User: The target is DUF4131 domain-containing protein: MAIYRTLKLLAVVALLPCAAAFTQTAPASSPLQLSPAFRELARASGYIFIGTVTSVLPGRLNTIATVDVTLRVEKAYRGVRRGQSLTIHQWSALWNSGQRYKPGERVLLFLYPQSRLGLTSIVGEPAGRIRISASQFIFSPSQYATWFKPMSPSIDRPQLPEQRVGARQISDAVLRASRELQ

The starting minibinder is: MDEFYEKLYKEHAKRLLKYLSEANEVIAKEFLKFANSAKDESSPDEAEEQLEDLLNIIENRIKFYKKFKKLREE

The two are predicted to dock like this:
């Protein structure tokens, strides 16, 4: 009896480093908490949707030079309908400052209500435009930090480089923020 | 008419200057360029409407940046 228990004890000691390595991969991440900044982003938005850019053309409203961006709406959260072809009129200065689109780009967009003249732009750029690849939402470190609160500095700090967030978490967050504020 | 345009530019310039330290340099320069040309290309009412729309875009951008910076620092 004593020899058997002694050998068992030695085997348990030898396996402890593997158990520690296994616990480092534990999936016990805390749920993502939304920041007040993201709630304000949703509150300020007149349009919230997922779409694909179909064209980017120069345009004009009165004497204001615009870049006219057309998107096909794939999923609508506010101010648009699924399947709609939406053209936004963006002041050219915002394009020149870096608020740019490419045809074929798939994005989650938060846009201001149209101005009196019909202008709009991204709310809280860059946080109001999230690139989508396949089913994943691609956040830069600054976008991630704007959307999500850390639950604890030691546990929930966003890592560099980019973070990928699943569609279910994003859809839940957007729906809560867009419907609770109505 | 000249007095109207001068007042309009002063009012919009004061609003832009209030936020100038946070304004993107490209956006601020293009606003001022547009404001200068609007005198020659638009009626007073059209110029006021266009300048108001563009300044509101600038102000909304600055307001949201300030909120993000403040909330991220907490």
């Amino acid at each position: 009896m004593a020899i058997y228990r002694t050998l068992k004890l030695l085997a348990v000691v030898a396996l402890l480093p593997c158990a520690a390595a296994f616990t480092q991969t534990a999936p016990a991440s805390s749920p993502l908490q939304l920041s007040p900044a993201f709630r304000e982003l949703a509150r300020a938005s007149g349009y919230i949707f997922i779409g694909t850019v179909t064209s980017v053309l120069p345009g004009r409203l009165n004497t204001i030079a615009t870049v006219d961006v057309t998107l096909r709406v794939e999923k609508a959260y506010r101010g648009v309908r699924r399947g709609q072809s939406l053209t936004i009129h963006q002041w050219s200065a915002l394009w020149n400052s870096g608020q740019r689109y490419k045809p074929g780009e798939r994005v989650l967009l938060f846009l201001y209500p149209q101005s009196r003249l019909g202008l709009t732009s991204i709310v809280g750029e860059p946080a109001g435009r999230i690139r989508i690849s396949a089913s994943q939402f691609i956040f830069s470190p600054s976008q991630y930090a704007t959307w999500f609160k850390p639950m604890s500095p030691s546990i929930d700090r966003p890592q560099l480089p980019e973070q990928r967030v699943g569609a279910r978490q994003i859809s839940d967050a957007v729906l809560r923020a867009s419907r609770e504020l109505q | 008419m000249d007095e109207f345009y001068e007042k309009l530019y002063k009012e919009h310039a004061k609003r832009l200057l209030k936020y100038l330290s946070e304004a993107n340099e490209v956006i601020a320069k293009e606003f001022l360029k547009f404001a200068n040309s609007a005198k020659d290309e638009s009626s007073p009412d059209e110029a006021e409407e266009q300048l108001e729309d563009l300044l509101n875009i600038i102000e909304n951008r600055i307001k949201f940046y300030k909120k993000f910076k403040k909330l991220r620092e907490e």

All structures and binding effects here are computed, not measured.

Binder E30 touches target A93 and hydrogen-bonds to N96, while binder I58 rests on target W91. Tell me whether E30L with I58V leaves predicted binding better or worse.

Advisor: Far worse, by prediction. L30 finds no lasting partner, and V58 only grazes target W91. Losing a hydrogen bond and shortening a nonpolar side chain could both contribute. The starting design remains the parent sequence.

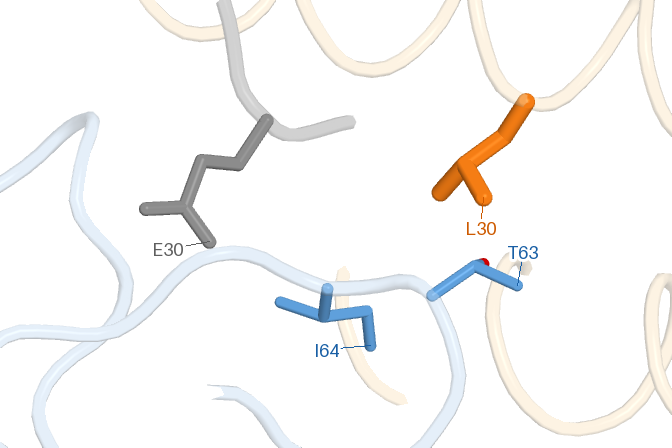
E30L near target T63 and I64, with the old binder laid onto the new pose, the old side chain gray, the new one orange and target residues blue. These views use one predicted model apiece and draw its polar contacts as dashes; the text follows the consensus of the predictions, so the two can differ.

User: Binder K67 forms a salt bridge with target E40 but lies near R43. Binder R72 skims target S142, A145 and T146. Does K67L with R72T retain, exceed or fall short of the parent sequence's predicted binding?

Advisor: It is predicted to exceed it. L67 lies against target A37 and E40, while T72 has no stable contact. Nonpolar packing and relief from repulsion by target R43 may outweigh the lost salt bridge. Both mutations carry forward.

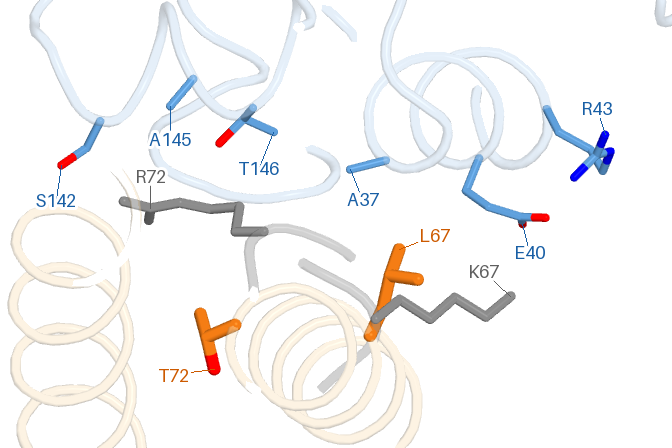
K67L and R72T with target A37, E40, R43, S142, A145 and T146.

User: Binder L8 touches target P158, and binder F64 sits among target E40, L41, A44, V123 and G124. Would L8Y with F64Y count as affinity-maturing?

Advisor: No, it erodes predicted affinity. Y8 reaches target A145, P150 and Q159, while Y64 trades target E40 and A44 for Y112. The first helix gains contacts, so the decline has no obvious cause, though burying hydroxyl groups may be costly.

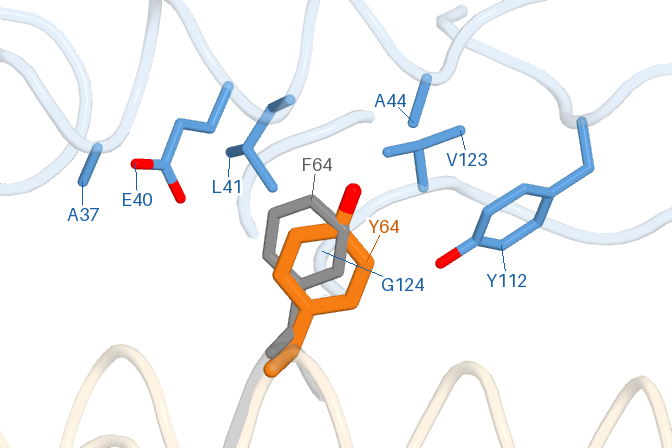
F64Y among target E40, L41, A44, Y112, V123 and G124.

User: Suppose L8I and F31W go in, where binder L8 meets target P158 and binder F31 meets target W91. What happens to binding?

Advisor: Predicted binding stays about where it is. I8 only brushes target P158, and W31 keeps the contact with target W91. Either aromatic ring seems acceptable there, and the parent sequence stands.

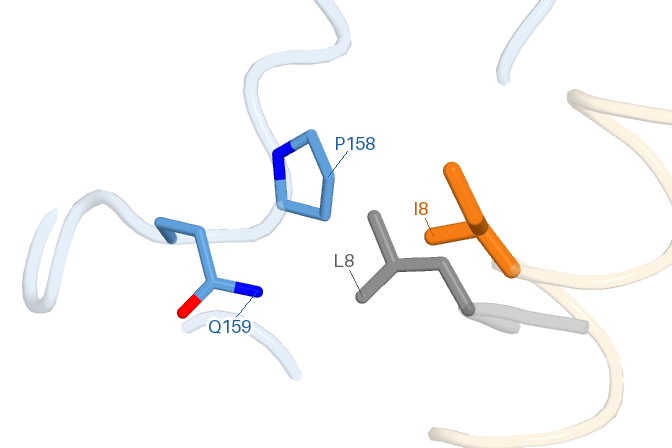
L8I beside target P158 and Q159.

User: In the binder's second helix, L54 lies against target I64 and W91, and L71 grazes target A37. Does the candidate with L54F and L71F bind more tightly than the parent sequence?

Advisor: No, much less tightly in the model. F54 adds target L119 and F71 reaches target P36 and A145, but the binder shifts, and its F31, F34 and Q50 lose contacts. The larger rings probably do not fit the original arrangement.

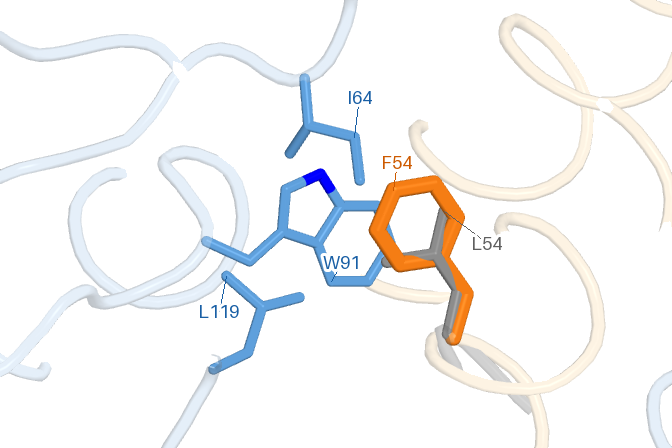
L54F with target I64, W91 and L119, the old binder laid onto the new pose.

User: Binder Y5 touches target D156 and P158 and hydrogen-bonds to the D156 backbone. Binder I27 meets target W91, L94 and S97. Would Y5S with I27A make a stronger or weaker binder?

Advisor: Weaker, as predicted binding goes. S5 just reaches target P153, and A27 hardly meets target W91. Both small side chains likely leave nonpolar surface uncovered, which new contacts elsewhere do not repay.

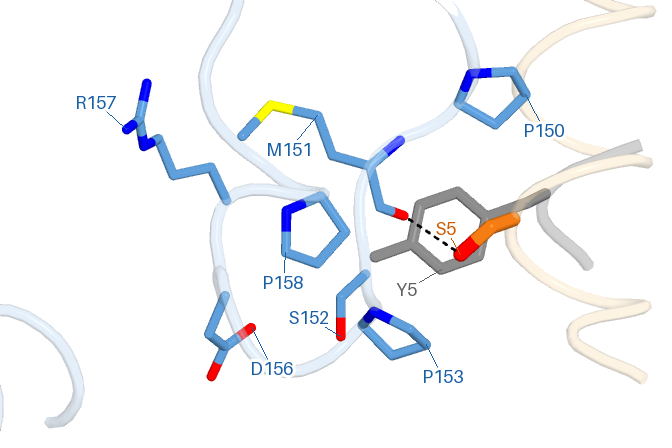
Y5S beside target P153, D156 and P158.

User: Binder D53 hydrogen-bonds to target S115 and the L117 backbone, and binder F64 covers the patch around target L41 and V123. Tell me whether D53G with F64I leaves binding better or worse.

Advisor: The prediction is far worse. This candidate cannot be placed reliably, so its contacts are unknown. Glycine removes the hydrogen-bonding side chain and may loosen the helix, but F64I could share the blame.

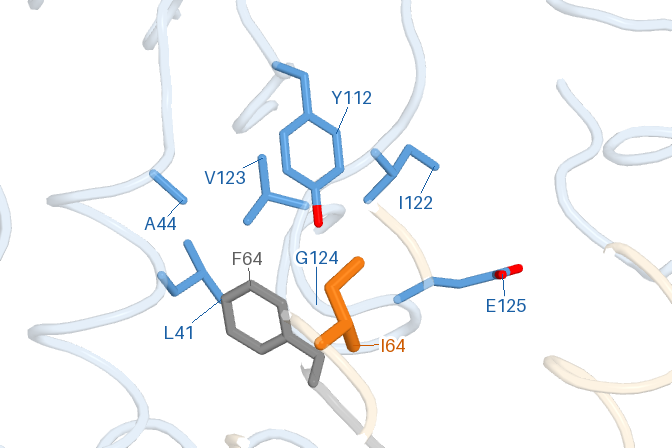
F64I near target L41, A44, Y112 and V123, the candidate laid onto the earlier design's pose.

User: Binder Y9 touches target A145 and P150, and binder F64 still covers its patch. Does Y9I with F64M retain, exceed or fall short of the parent sequence's binding?

Advisor: It roughly retains the computed binding. I9 keeps only target A145, and M64 only target G124, while binder Y5 gains target P150. The contacts do not explain why the losses cost so little. Neither mutation is kept.

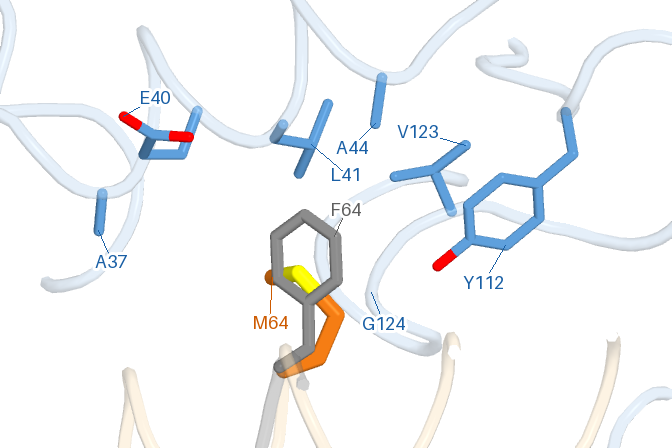
F64M among target E40, L41, A44, V123 and G124.

User: Binder L67 touches target A37 and E40, a helical turn from binder F64 and its patch. Would F64M with L67I be affinity-maturing?

Advisor: Yes, it matures predicted affinity. M64 sits lightly on the patch, and I67 touches target E40. Elsewhere, binder E6 and Y9 gain target P150 and K149, and the binder's N60 makes a backbone hydrogen bond with target Y112. The benefit may come from how the whole binder settles. Both mutations join the parent sequence.

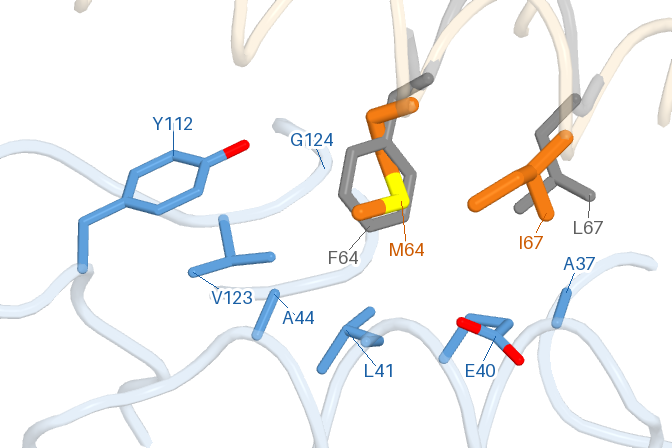
F64M and L67I with target A37, E40, A44, Y112, V123 and G124.

User: Binder D2 has no lasting contact, while binder E30 touches target A93 and hydrogen-bonds to N96. What happens to binding with D2Y and E30M?

Advisor: It is expected to decrease. Y2 finds no partner either, and M30 touches target A93 and N96 without the hydrogen bond. Together with E30L, this hints that binder position 30 prefers a polar side chain, though neither mutation appears alone.

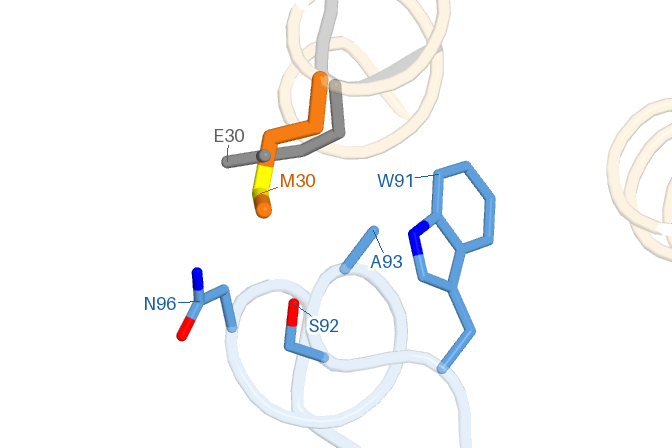
E30M beside target W91, A93 and N96.

User: Binder V26 touches target N96 and S97. Binder N60 rests on target Y112 and shares a backbone hydrogen bond with it. Does V26K with N60K bind more tightly than the parent sequence?

Advisor: Yes, more tightly in the prediction. K26 keeps target S97, and K60 keeps both interactions with target Y112. Binder F4 gains target P158, but binder E30 loses its hydrogen bond, so that bond seems dispensable. The contacts give no clear reason for the gain, although lysine favors helices more than either old residue. Both mutations carry forward.

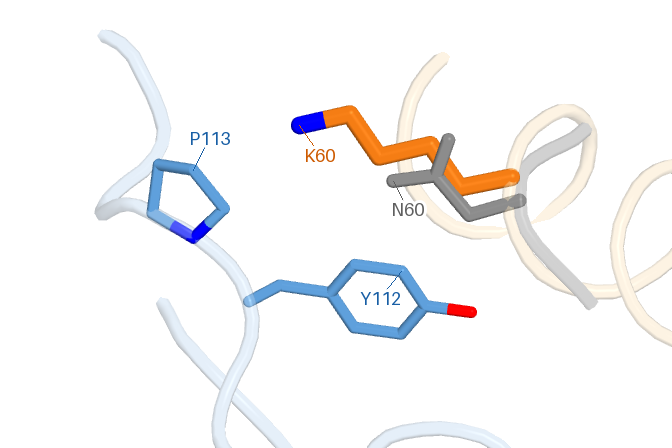
N60K beside target Y112 and P113.

User: Binder Y9 now spans target Y144, A145, K149, P150 and L160, and binder K60 rests on target Y112. With Y9I and K60N, would you call the binder stronger or weaker?

Advisor: Much weaker, as modelled. I9 holds only target A145, while N60 keeps the interactions with target Y112. Y9I is tolerated in an earlier candidate, but the tyrosine now has more contacts to lose, which may explain the difference. Reverting position 60 may also cost something.

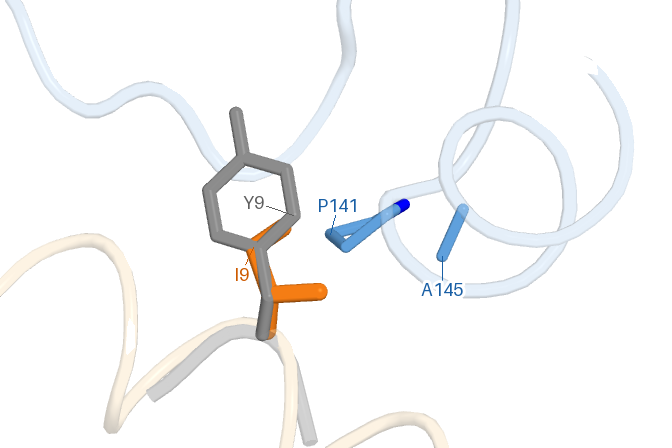
Y9I near target P141 and A145, the old binder laid onto the new pose.

User: Binder R61 touches target L94 and forms a salt bridge with E125, and binder Y9 has the same broad footprint. Tell me whether Y9I with R61Q leaves binding better or worse.

Advisor: Computed binding is far worse. I9 again keeps only target A145, and binder L8 and H12 let go of target L160. Q61 skims target L94, Q99 and Y112 with no salt bridge. Both the lost ring and the lost charge are plausible causes.

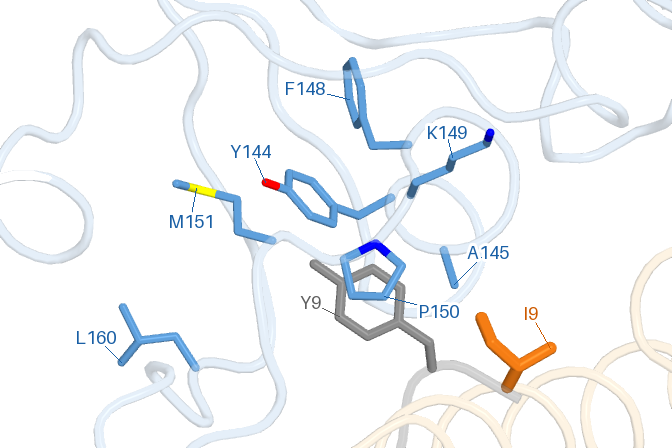
Y9I among target Y144, A145, K149, P150 and L160.

User: Binder F4 touches target P158, and binder F68 lies over target A37, G124 and A127. Determine whether F4Y with F68M retains, exceeds or falls short of the parent sequence's binding.

Advisor: It falls short in the prediction. Y4 has no stable contact, and M68 only brushes target G124, A127 and T146. A flat ring probably covers these small residues better than a flexible chain, though F4Y may matter too.

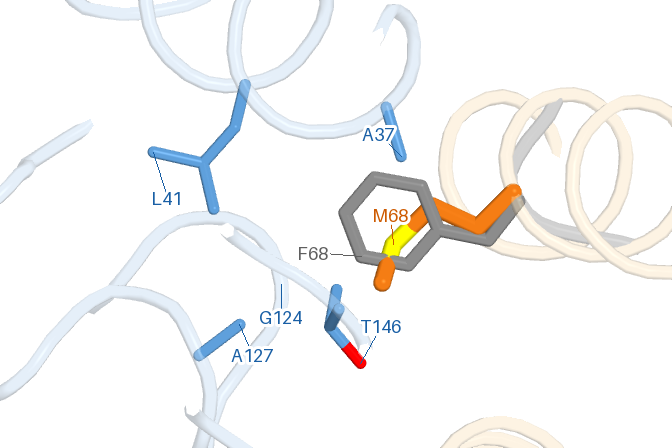
F68M with target A37, G124, A127 and T146.

User: Binder I27 meets target W91, L94 and S97, and binder I67 meets target E40. Would I27L with I67L be considered affinity-maturing?

Advisor: No, it sharply erodes predicted affinity. L27 trades target S97 for A93, and L67 still touches target E40, while binder F4, E6 and Y9 each lose a contact. The local changes look too small for such a drop; isoleucine's branching may help seat the helices.

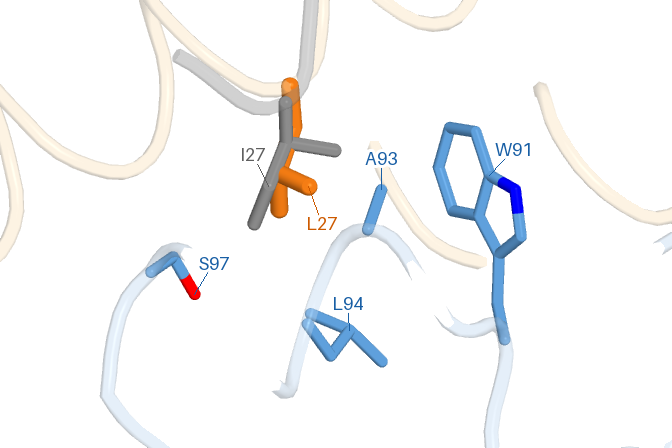
I27L with target W91, A93, L94 and S97.

User: Binder E30 now touches just target A93, while binder R61 meets target L94 and pairs with E125. What happens to binding if E30F and R61Q go in?

Advisor: Modelled binding decreases steeply. F30 lies against target A93 and N96, and Q61 makes only glancing contacts. Both candidates carrying R61Q lose the salt bridge and fare badly, which suggests, without isolating it, that this charge pair matters.

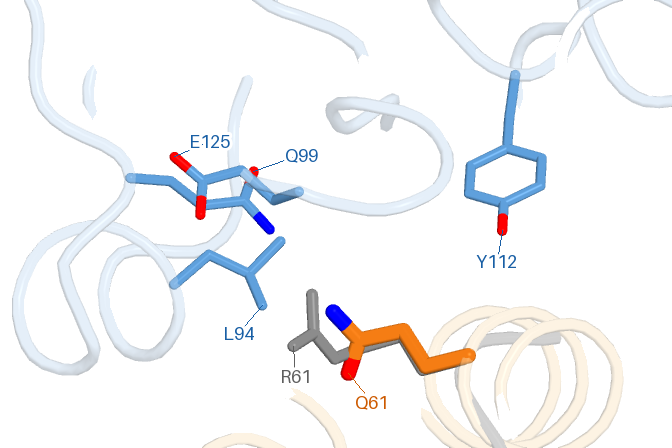
R61Q among target L94, Q99, Y112 and E125.

User: Binder H12 touches target P141 and L160, and binder L16 nestles among target P126, A127, S142 and T146. Does H12K with L16A bind more tightly than the parent sequence?

Advisor: No, it is predicted to bind less tightly. K12 keeps only target P141, and A16 only target S142. Alanine is probably too short to fill leucine's space, and lysine may replace the histidine ring poorly.

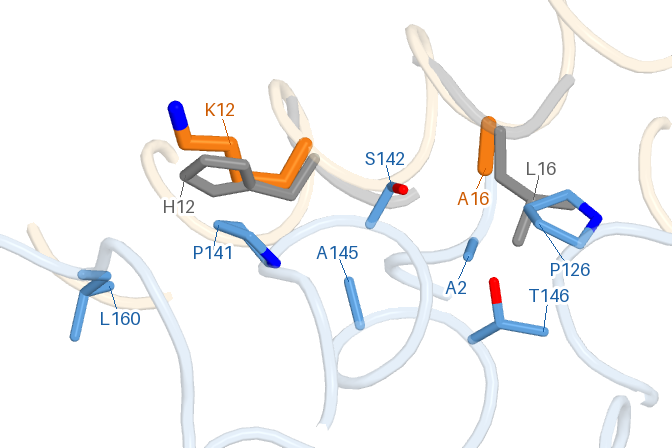
H12K and L16A with target P126, P141, S142, T146 and L160.

User: Which design comes out best, and what does this target want from a binder?

Advisor: The best carries V26K, N60K, F64M, K67I and R72T. Its interface is confidently modelled, and its predicted binding is far better than the starting design's.

Its sequence is: MDEFYEKLYKEHAKRLLKYLSEANEKIAKEFLKFANSAKDESSPDEAEEQLEDLLNIIEKRIKMYKIFKKLTEE

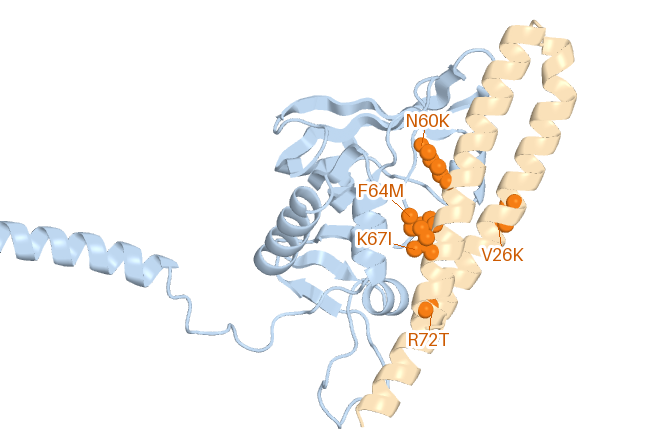
The final complex, with the target pale blue, the binder pale orange and side chains that differ from the start as orange spheres.

Since the mutations come in pairs, preferences at single positions are inferences. On the binder's first helix, the predictions favor aromatic F4, Y5 and Y9 along the target's proline-rich stretch from Y144 to L160. They also favor a full-sized nonpolar L16 by target P126 and A127, I27 against target W91 and L94, and probably a polar E30.

On the second helix, they favor aliphatic L54 and I58 on target W91, D53 hydrogen-bonding to the target's S115 loop, positive R61 opposite target E125, and aromatic F68 over target G124 and A127. Binder M64 with I67 does well near target V123 and E40, and lysines suit binder positions 26 and 60.

The predictions argue against shrinking the main packing residues, removing the side-chain charge at binder position 53 or 61, adding rings at 54 and 71 together, or placing a positive charge near target R43. Extra contacts alone do not ensure better predicted binding, especially when the binder shifts to make them.